Side-chain changes in a minibinder against TraM

The starting design is a 74-residue minibinder with four helices, set against a mostly helical surface of the transcriptional repressor TraM from Hyphomicrobiales. All structures and effects on binding here are a prediction model's estimates, plausible but not measured.

Target sequence: MRDPSLKGQITDLSEKLDPLIAPLDHDQLLTLVTEAIREYRRLLQCAEDAHQQWEQAKPALASEHCRLKELERIYLNALKSYQAQMNLVASLTERLGYIPTLDQEGPTDEE

Starting binder sequence: SSPVLEDVEPMLRRFVRSFARIAGLSAAQARTLFDSLAEIFEREAKGSDSPEQMPRYSAPARNSEFGRRLRGEQ

A model of the two together, with the target as the first chain:
Amino acid sequence: MRDPSLKGQITDLSEKLDPLIAPLDHDQLLTLVTEAIREYRRLLQCAEDAHQQWEQAKPALASEHCRLKELERIYLNALKSYQAQMNLVASLTERLGYIPTLDQEGPTDEE
Amino acid sequence: SSPVLEDVEPMLRRFVRSFARIAGLSAAQARTLFDSLAEIFEREAKGSDSPEQMPRYSAPARNSEFGRRLRGEQ
């Protein structure tokens, strides 16, 4: 189940985005959503990498408190960015009406 | 801006830049969009100072039906 505060944030995001999305045609909105999903995937990978580094460092750095706190901070930052991006994608996909499938061949044909 | 905003600011600037390019926003419109979105994210981030305070955002969101569809998994 979604956190109530998370649901409210998506609504707040949609209120700010909807007036700017309304003039877009479908291809423009699809491009925006597709790029946002690619960035979400990148941020998720960053968060997974930071999590692994932080968790793997705990036993080896137990006496190195400052270094462990720095890894923790990096992971927290990555989590916040990944979650913020996911909420932006959620708002955009509500307007698009579906979650597009990203093409593995690449999104641009040439340019 | 707050120290909490610094955590998401690079991500938000990328999003606003992409949005502005696709939608043809002016610099003033892009700045207004950034500020509006930043305010929303600042409110949420104030309650999170450690990964332990955010486990519901990392694990459940990643493993939700929505998260799986965003990754292209069935």
């Amino acid at each position: 189940m979604r956190d109530p505060s998370l649901k409210g944030q998506i609504t707040d995001l949609s209120e700010k985005l909807d007036p700017l999305i309304a003039p877009l045609d479908h291809d423009q909105l699809l491009t925006l959503v597709t790029e946002a999903i690619r960035e979400y995937r990148r941020l998720l990978q960053c968060a997974e990498d930071a999590h692994q580094q932080w968790e793997q460092a705990k036993p080896a750095l137990a006496s190195e408190h400052c270094r462990l706190k720095e890894l923790e901070r990096i992971y927290l930052n990555a989590l916040k960015s990944y979650q913020a991006q996911m909420n932006l994608v959620a708002s955009l996909t509500e307007r698009l009406g579906y979650i597009p499938t990203l093409d593995q061949e690449g999104p641009t044909d040439e340019e | 801006s707050s120290p909490v905003l610094e955590d998401v600011e690079p991500m938000l600037r990328r999003f606003v830049r992409s949005f502005a390019r696709i939608a043809g926003l002016s610099a003033a419109q892009a700045r207004t969009l950034f500020d509006s979105l930043a305010e929303i994210f600042e409110r949420e981030a104030k309650g999170s100072d450690s990964p332990e305070q955010m486990p519901r955002y990392s694990a459940p969101a990643r493993n939700s039906e929505f998260g799986r569809r965003l990754r292209g998994e069935q």

On binder helix 1, Met11, Phe15, Phe19 and Ile22 cover a largely hydrophobic surface that includes target Leu17, Leu32 and Leu88. Binder Asp7 and Arg21 flank them, forming salt bridges with target Lys80 and Glu35. Helix 2 lays Ile40 and Phe41 against target Leu13, while helix 3 runs past target Tyr75, Leu79 and Gln83. Helix 4 brings Phe66 and Leu70 onto target Val89 and Ile99. This design is the first running best.

Variant 1. Assuming the binder acquires A61M, the complex is predicted to be about as stable as before. Ala61, on binder helix 3, rests against target Met86. Methionine keeps that contact and also reaches target Gln83, but the extra reach brings no evident benefit, and the change is not kept.

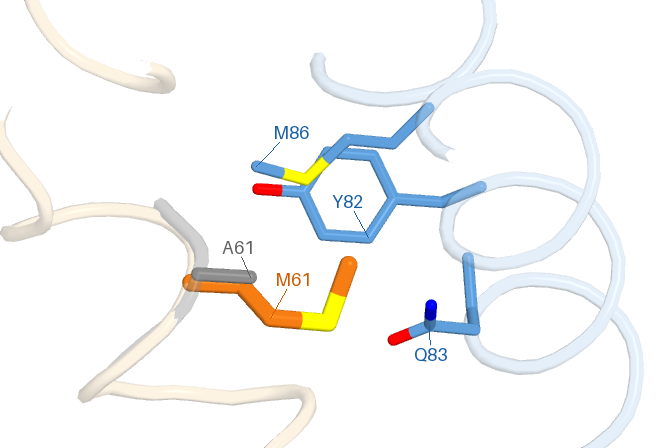
A61M beside target Tyr82, Gln83 and Met86, with the old side chain in gray, the new one in orange and target residues in blue. Throughout, dashed lines are the polar contacts of just the one model drawn; a bond that most other predictions lack is treated as absent in the text.

Variant 2. Y57F, computed against the running best, comes out flat for binding. The tyrosine on binder helix 3 touches target Leu6 and Gln83. Without its hydroxyl, the ring lies against target Leu79 and Tyr82 instead, apparently an even exchange. Tyrosine stays.

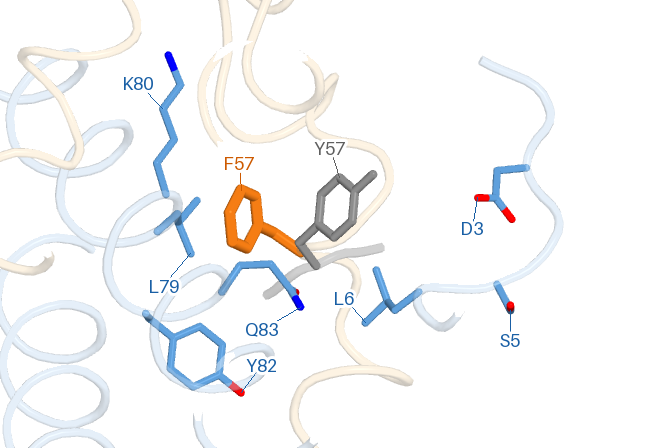
Y57F among target Asp3, Ser5, Leu6, Leu79, Lys80, Tyr82 and Gln83.

Variant 3. If the binder is given F15W/I40R/F66G, it is expected to bind far worse. Beforehand, binder Phe15 contacts target Leu17, Leu88 and Leu92; binder Ile40 meets target Gln9, Asp12 and Leu13; and binder Phe66 covers target Met86, Val89, Ala90 and Ile99. The variant cannot be placed reliably, so there are no new contacts to read. Tryptophan may crowd the leucines, arginine puts charge at a packing site, and glycine removes a ring and tends to loosen helices. Any of these could contribute, and all are discarded.

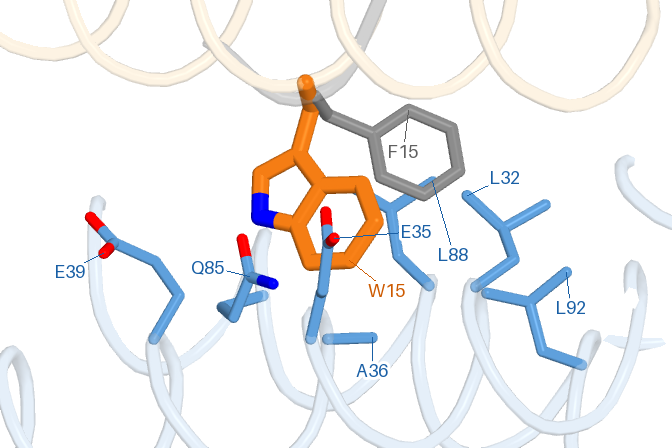
F15W with target residues including Leu32, Glu35, Gln85, Leu88 and Leu92.

Variant 4. M54D likely leaves complex formation unaffected in the model. Met54, on binder helix 3, lies against target Leu76, Leu79 and Lys80, whereas the short, charged aspartate finds no lasting partner. Binder Pro51 and Tyr57 also lose some packing. That this costs so little suggests the early part of helix 3 bears little of the load. Methionine is retained.

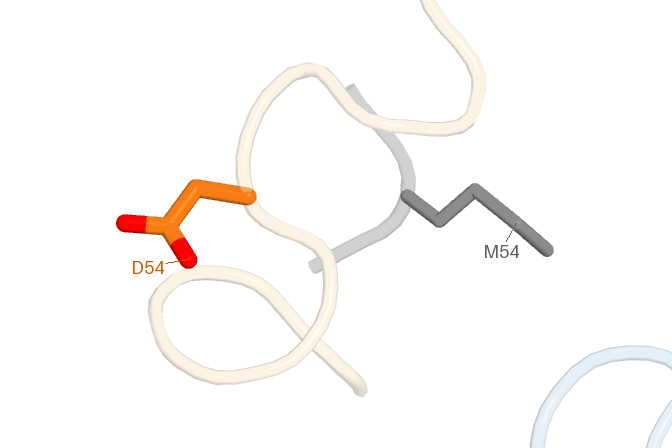
M54D, with the old binder laid onto the new pose and no target residue near enough to draw.

Variant 5. With R14S/E44Q/R62K, the modelled complex is about as stable as before. Serine at binder position 14 removes a positive charge near target Arg42. Binder Gln44 stays against target Gln9 and adds hydrogen bonds to that residue's backbone and to target Asn87. Binder Lys62 preserves the salt bridge with target Glu48 but leaves target Leu44. Binder Met11, Ile40 and Phe41 also shed some packing, which may offset the polar gains. The set is not kept.

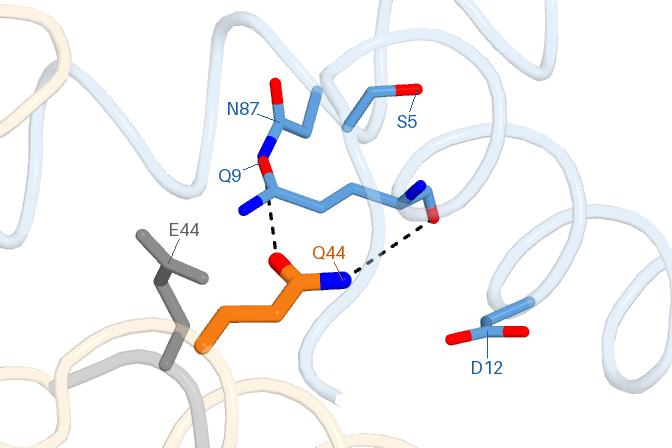
E44Q near target Ser5, Gln9, Asp12 and Asn87.

Variant 6. For F19L/L33Y/F41L versus the running best, computed binding is level. Binder Phe19 spans target Leu17, Leu20, Ile21 and Leu32, of which leucine reaches only Leu32. Binder Phe41 spans target Gln9, Leu13, Ala84 and Leu88, of which leucine keeps only Ala84. Binder Tyr33 touches target Leu20, as its predecessor does. New packing by binder Phe15 on target Leu32 and binder Leu37 on target Leu20 may compensate. The running best is unchanged.

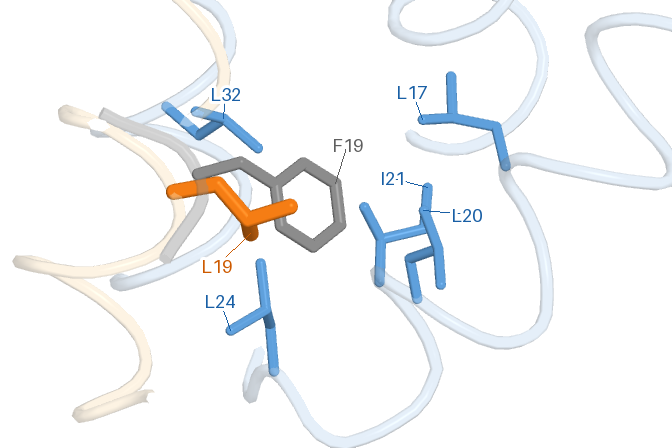
F19L facing target Leu17, Leu20, Ile21, Leu24 and Leu32.

Variant 7. Given S58R, the binder is predicted to bind much as it did. Ser58, on binder helix 3, only grazes target Tyr75, Leu79 and Tyr82. Arginine is long enough to lie against target Leu79 and His51 and to hydrogen-bond to the histidine. The cost of ordering and desolvating it may cancel that gain, and serine stays.

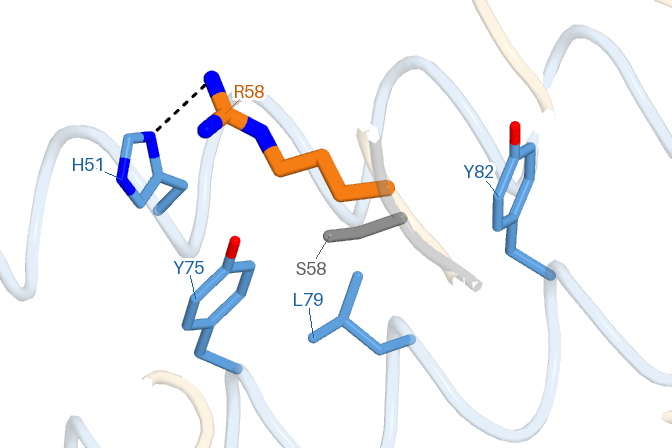
S58R alongside target His51, Tyr75, Leu79 and Tyr82.

Variant 8. P51G is predicted to have little effect on complex formation. Binder Pro51 sits against target Trp54, Glu72 and Tyr75, while glycine holds no consistent contact. Binder Met54 and Tyr57 lose packing too. As with M54D, contacts in this part of helix 3 appear to matter little. The change is dropped.

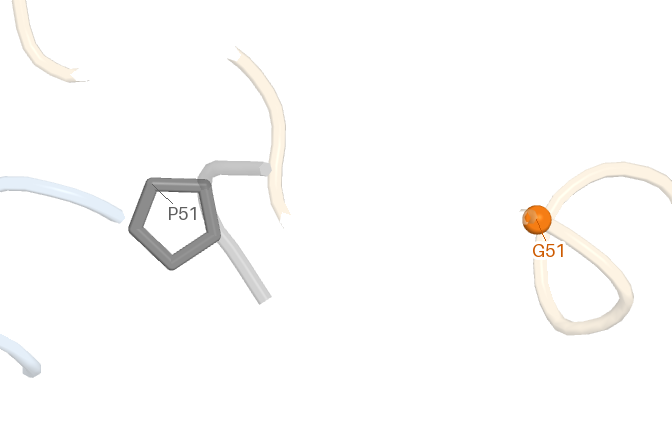
P51G, with the old binder superimposed on the new pose and no target residue within drawing distance.

Variant 9. Assuming the binder takes on F41W/S48W/R69L, the expected stability of the complex stays about the same. Binder Trp41 keeps target Ala84 but trades target Gln9, Leu13 and Leu88 for Lys80 and Gln83. In the binder loop after helix 2, where Ser48 hardly reaches the target, Trp48 meets target Gln83 and makes a backbone hydrogen bond to target Lys80. Binder Leu69 touches target Ile99, as the arginine does. The packing seems mostly to be relocated, and none of the changes is kept.

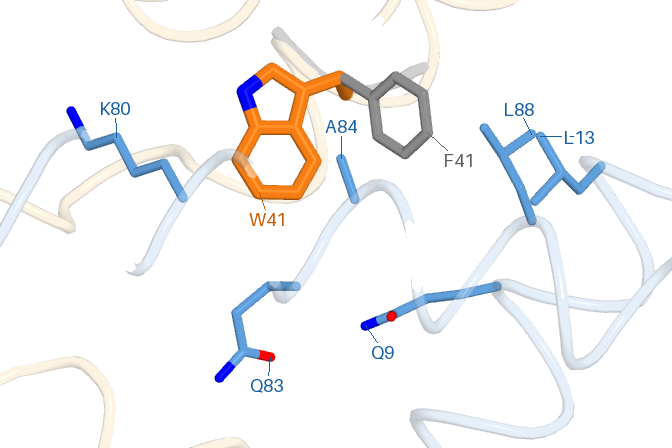
F41W with target Gln9, Leu13, Lys80, Gln83, Ala84 and Leu88.

Variant 10. L25I/L37Y/F66M, computed against the running best, is negative for binding. Isoleucine at binder loop position 25 loses contact with target Leu20. Binder Met66 holds target Ala90 and Ile99 but gives up Met86 and Val89. On helix 2, binder Tyr37 presses on target Leu13, Leu17 and Leu88, where leucine makes only glancing contact. It may displace its neighbours, since binder Met11 loses target Leu88 and binder Phe15 loses target Leu17. The decline cannot be assigned to one change, and the set is discarded.

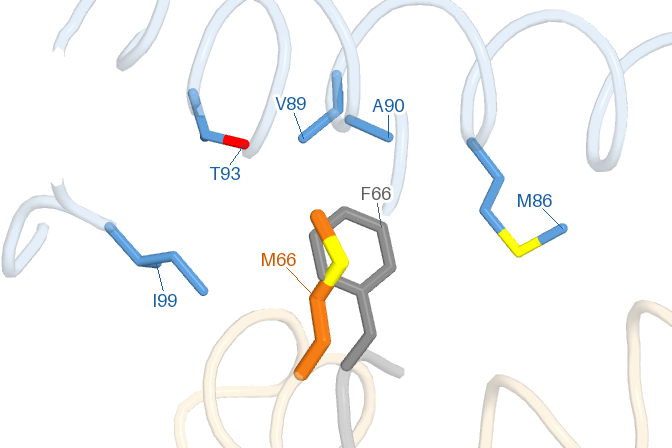
F66M against target Met86, Val89, Ala90, Thr93 and Ile99.

Variant 11. If the binder is given A45F, it is predicted to bind better. Ala45, on binder helix 2, has no stable contact, whereas phenylalanine reaches target Lys80, Gln83 and Ala84. A small alanine and the methylene stretches of lysine and glutamine make a reasonable bed for a ring. Binder Trp41 reaches the same patch in variant 9 but abandons other contacts, so the gain here plausibly comes from covering it while binder Phe41 stays in place. Target Leu88 also exchanges binder Met11 for binder Leu37. This variant becomes the running best.

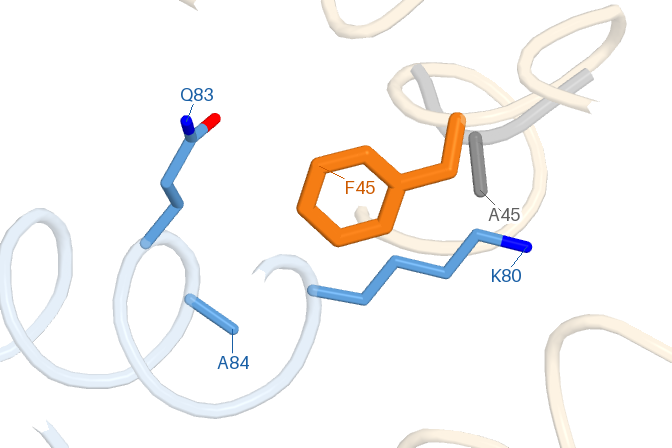
A45F beside target Lys80, Gln83 and Ala84.

Variant 12. F19L, now on the A45F background, likely leaves modelled complex formation unaffected. Binder Leu19 keeps target Ile21 and Leu32 but falls short of Leu17 and Leu20, and binder Leu37 slips off target Leu88. In line with variant 6, position 19 does not seem to need a ring. The change is not carried forward.

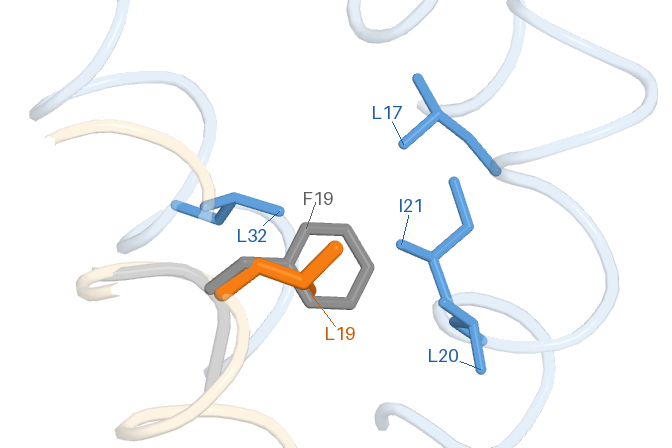
F19L with target Leu17, Leu20, Ile21 and Leu32.

Variant 13. Once the binder acquires D7E/F15I/R56I, the complex is predicted to be far less stable. Binder Glu7 keeps the salt bridge with target Lys80 but lacks the aspartate's hydrogen bonds to target Asn77 and Ser81. Binder Ile15 touches target Leu88 but loses Leu17 and Leu92, and binder Phe19, Leu37 and Phe41 lose packing as well. On helix 3, binder Ile56 replaces a scarcely engaged arginine and gains target Tyr82, Gln83 and Met86, without rescuing the result. A poorer fit of helix 1 is a plausible cause, though no change is isolated. The set is discarded.

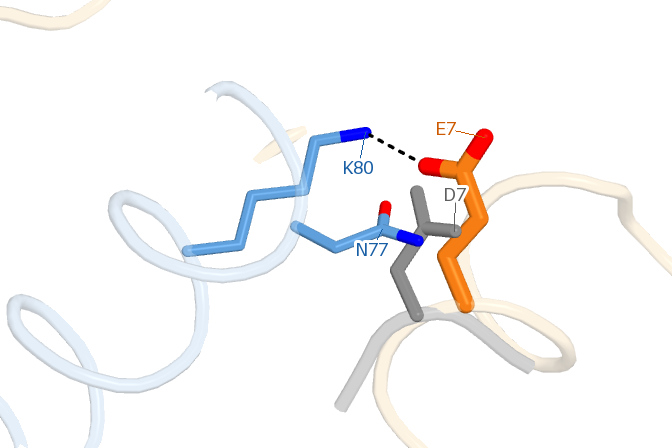
D7E next to target Asn77 and Lys80.

Variant 14. F19V versus the running best gives a flat outcome for computed binding. Of the phenylalanine's partners, binder Val19 retains only target Leu32. Binder Ile22 gains target Leu24 while losing its backbone hydrogen bond to target Gln28, and binder Leu33 gains target Lys16 and Leu17. These neighbours may make up for the missing ring. The running best still carries only A45F.

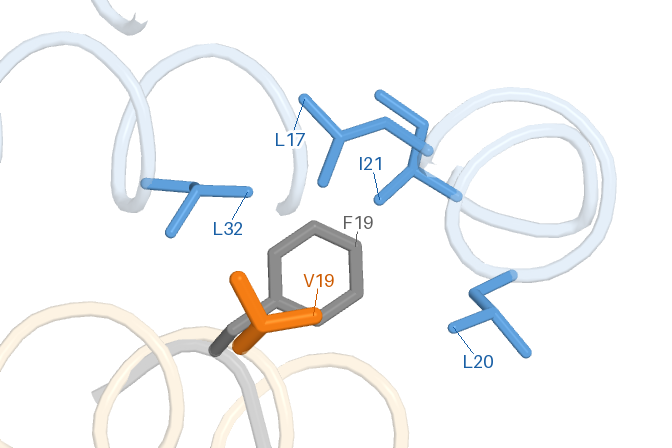
F19V facing target Leu17, Leu20, Ile21 and Leu32.

Variant 15. Given F19V/S48I/P55E, the binder is expected to bind better. Binder Val19 again keeps only target Leu32, while binder Ile22 and Ala23 settle against target Leu24. In the loop, binder Ile48 maintains the backbone hydrogen bond to target Lys80 that serine makes in the running best. On helix 3, where proline has no lasting contact, binder Glu55 lies against target Tyr75 and hydrogen-bonds to it, a pairing that suits a carboxylate and a phenol. Since F19V alone is flat, the gain probably involves S48I, P55E or the combination. All three changes enter the running best.

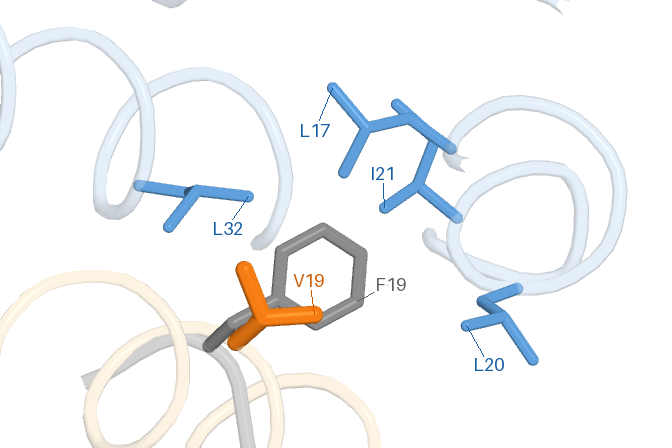
F19V in the combined variant, with target Leu17, Leu20, Ile21 and Leu32.

Variant 16. A61M is predicted to leave complex formation much the same. Binder Ala61 now only brushes target Gln83 and Met86, and methionine reaches target Leu6 and Met86. Binder Ser58 gains a hydrogen bond to target Gln83, while binder Ala23 loses target Leu24. As in variant 1, the longer side chain seems to fit without helping, and alanine stays.

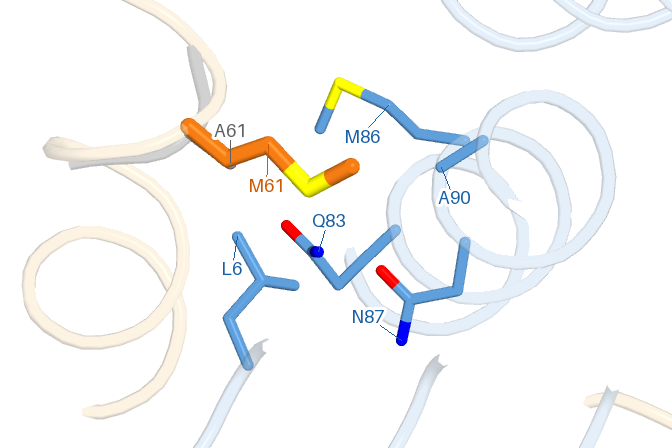
A61M among target Leu6, Gln83, Met86, Asn87 and Ala90.

The best design overall is variant 15, which carries F19V/A45F/S48I/P55E relative to the start. It is predicted to bind far better than the starting design, and its interface is modelled with confidence.

Final binder sequence: SSPVLEDVEPMLRRFVRSVARIAGLSAAQARTLFDSLAEIFEREFKGIDSPEQMERYSAPARNSEFGRRLRGEQ

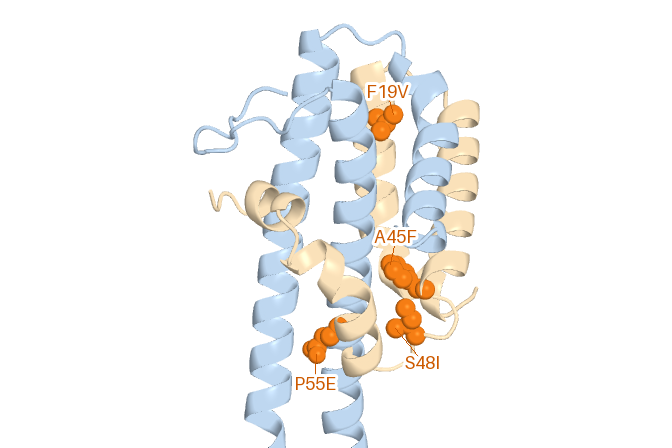
The whole final complex, with the target in pale blue, the binder in pale orange and side chains that differ from the start as orange spheres.

Against TraM, the predictions favor a broad hydrophobic face with polar contacts at its edges. The clearest preference is for phenylalanine over alanine at binder position 45, covering target Lys80, Gln83 and Ala84. They also favor keeping binder Phe15 among target Leu17, Leu88 and Leu92, binder Ile40 on target Leu13, and binder Phe66 on target Met86 and Val89, although that evidence comes from combined changes. At the edges, the best design pairs binder Asp7 with target Lys80 and binder Glu55 with target Tyr75. Binder Glu55 is supported only as a set with Val19 and Ile48. Binder Arg21, Ile22 and Leu70 also contact the target but are untested.

Binder position 19 accepts phenylalanine, leucine or valine, and the single changes at 51, 54, 57, 58 and 61 make little predicted difference, whether they add contacts or remove them. What the predictions disfavor are combinations that replace binder Phe15 or Phe66: every such variant fares worse, even when it gains contacts elsewhere.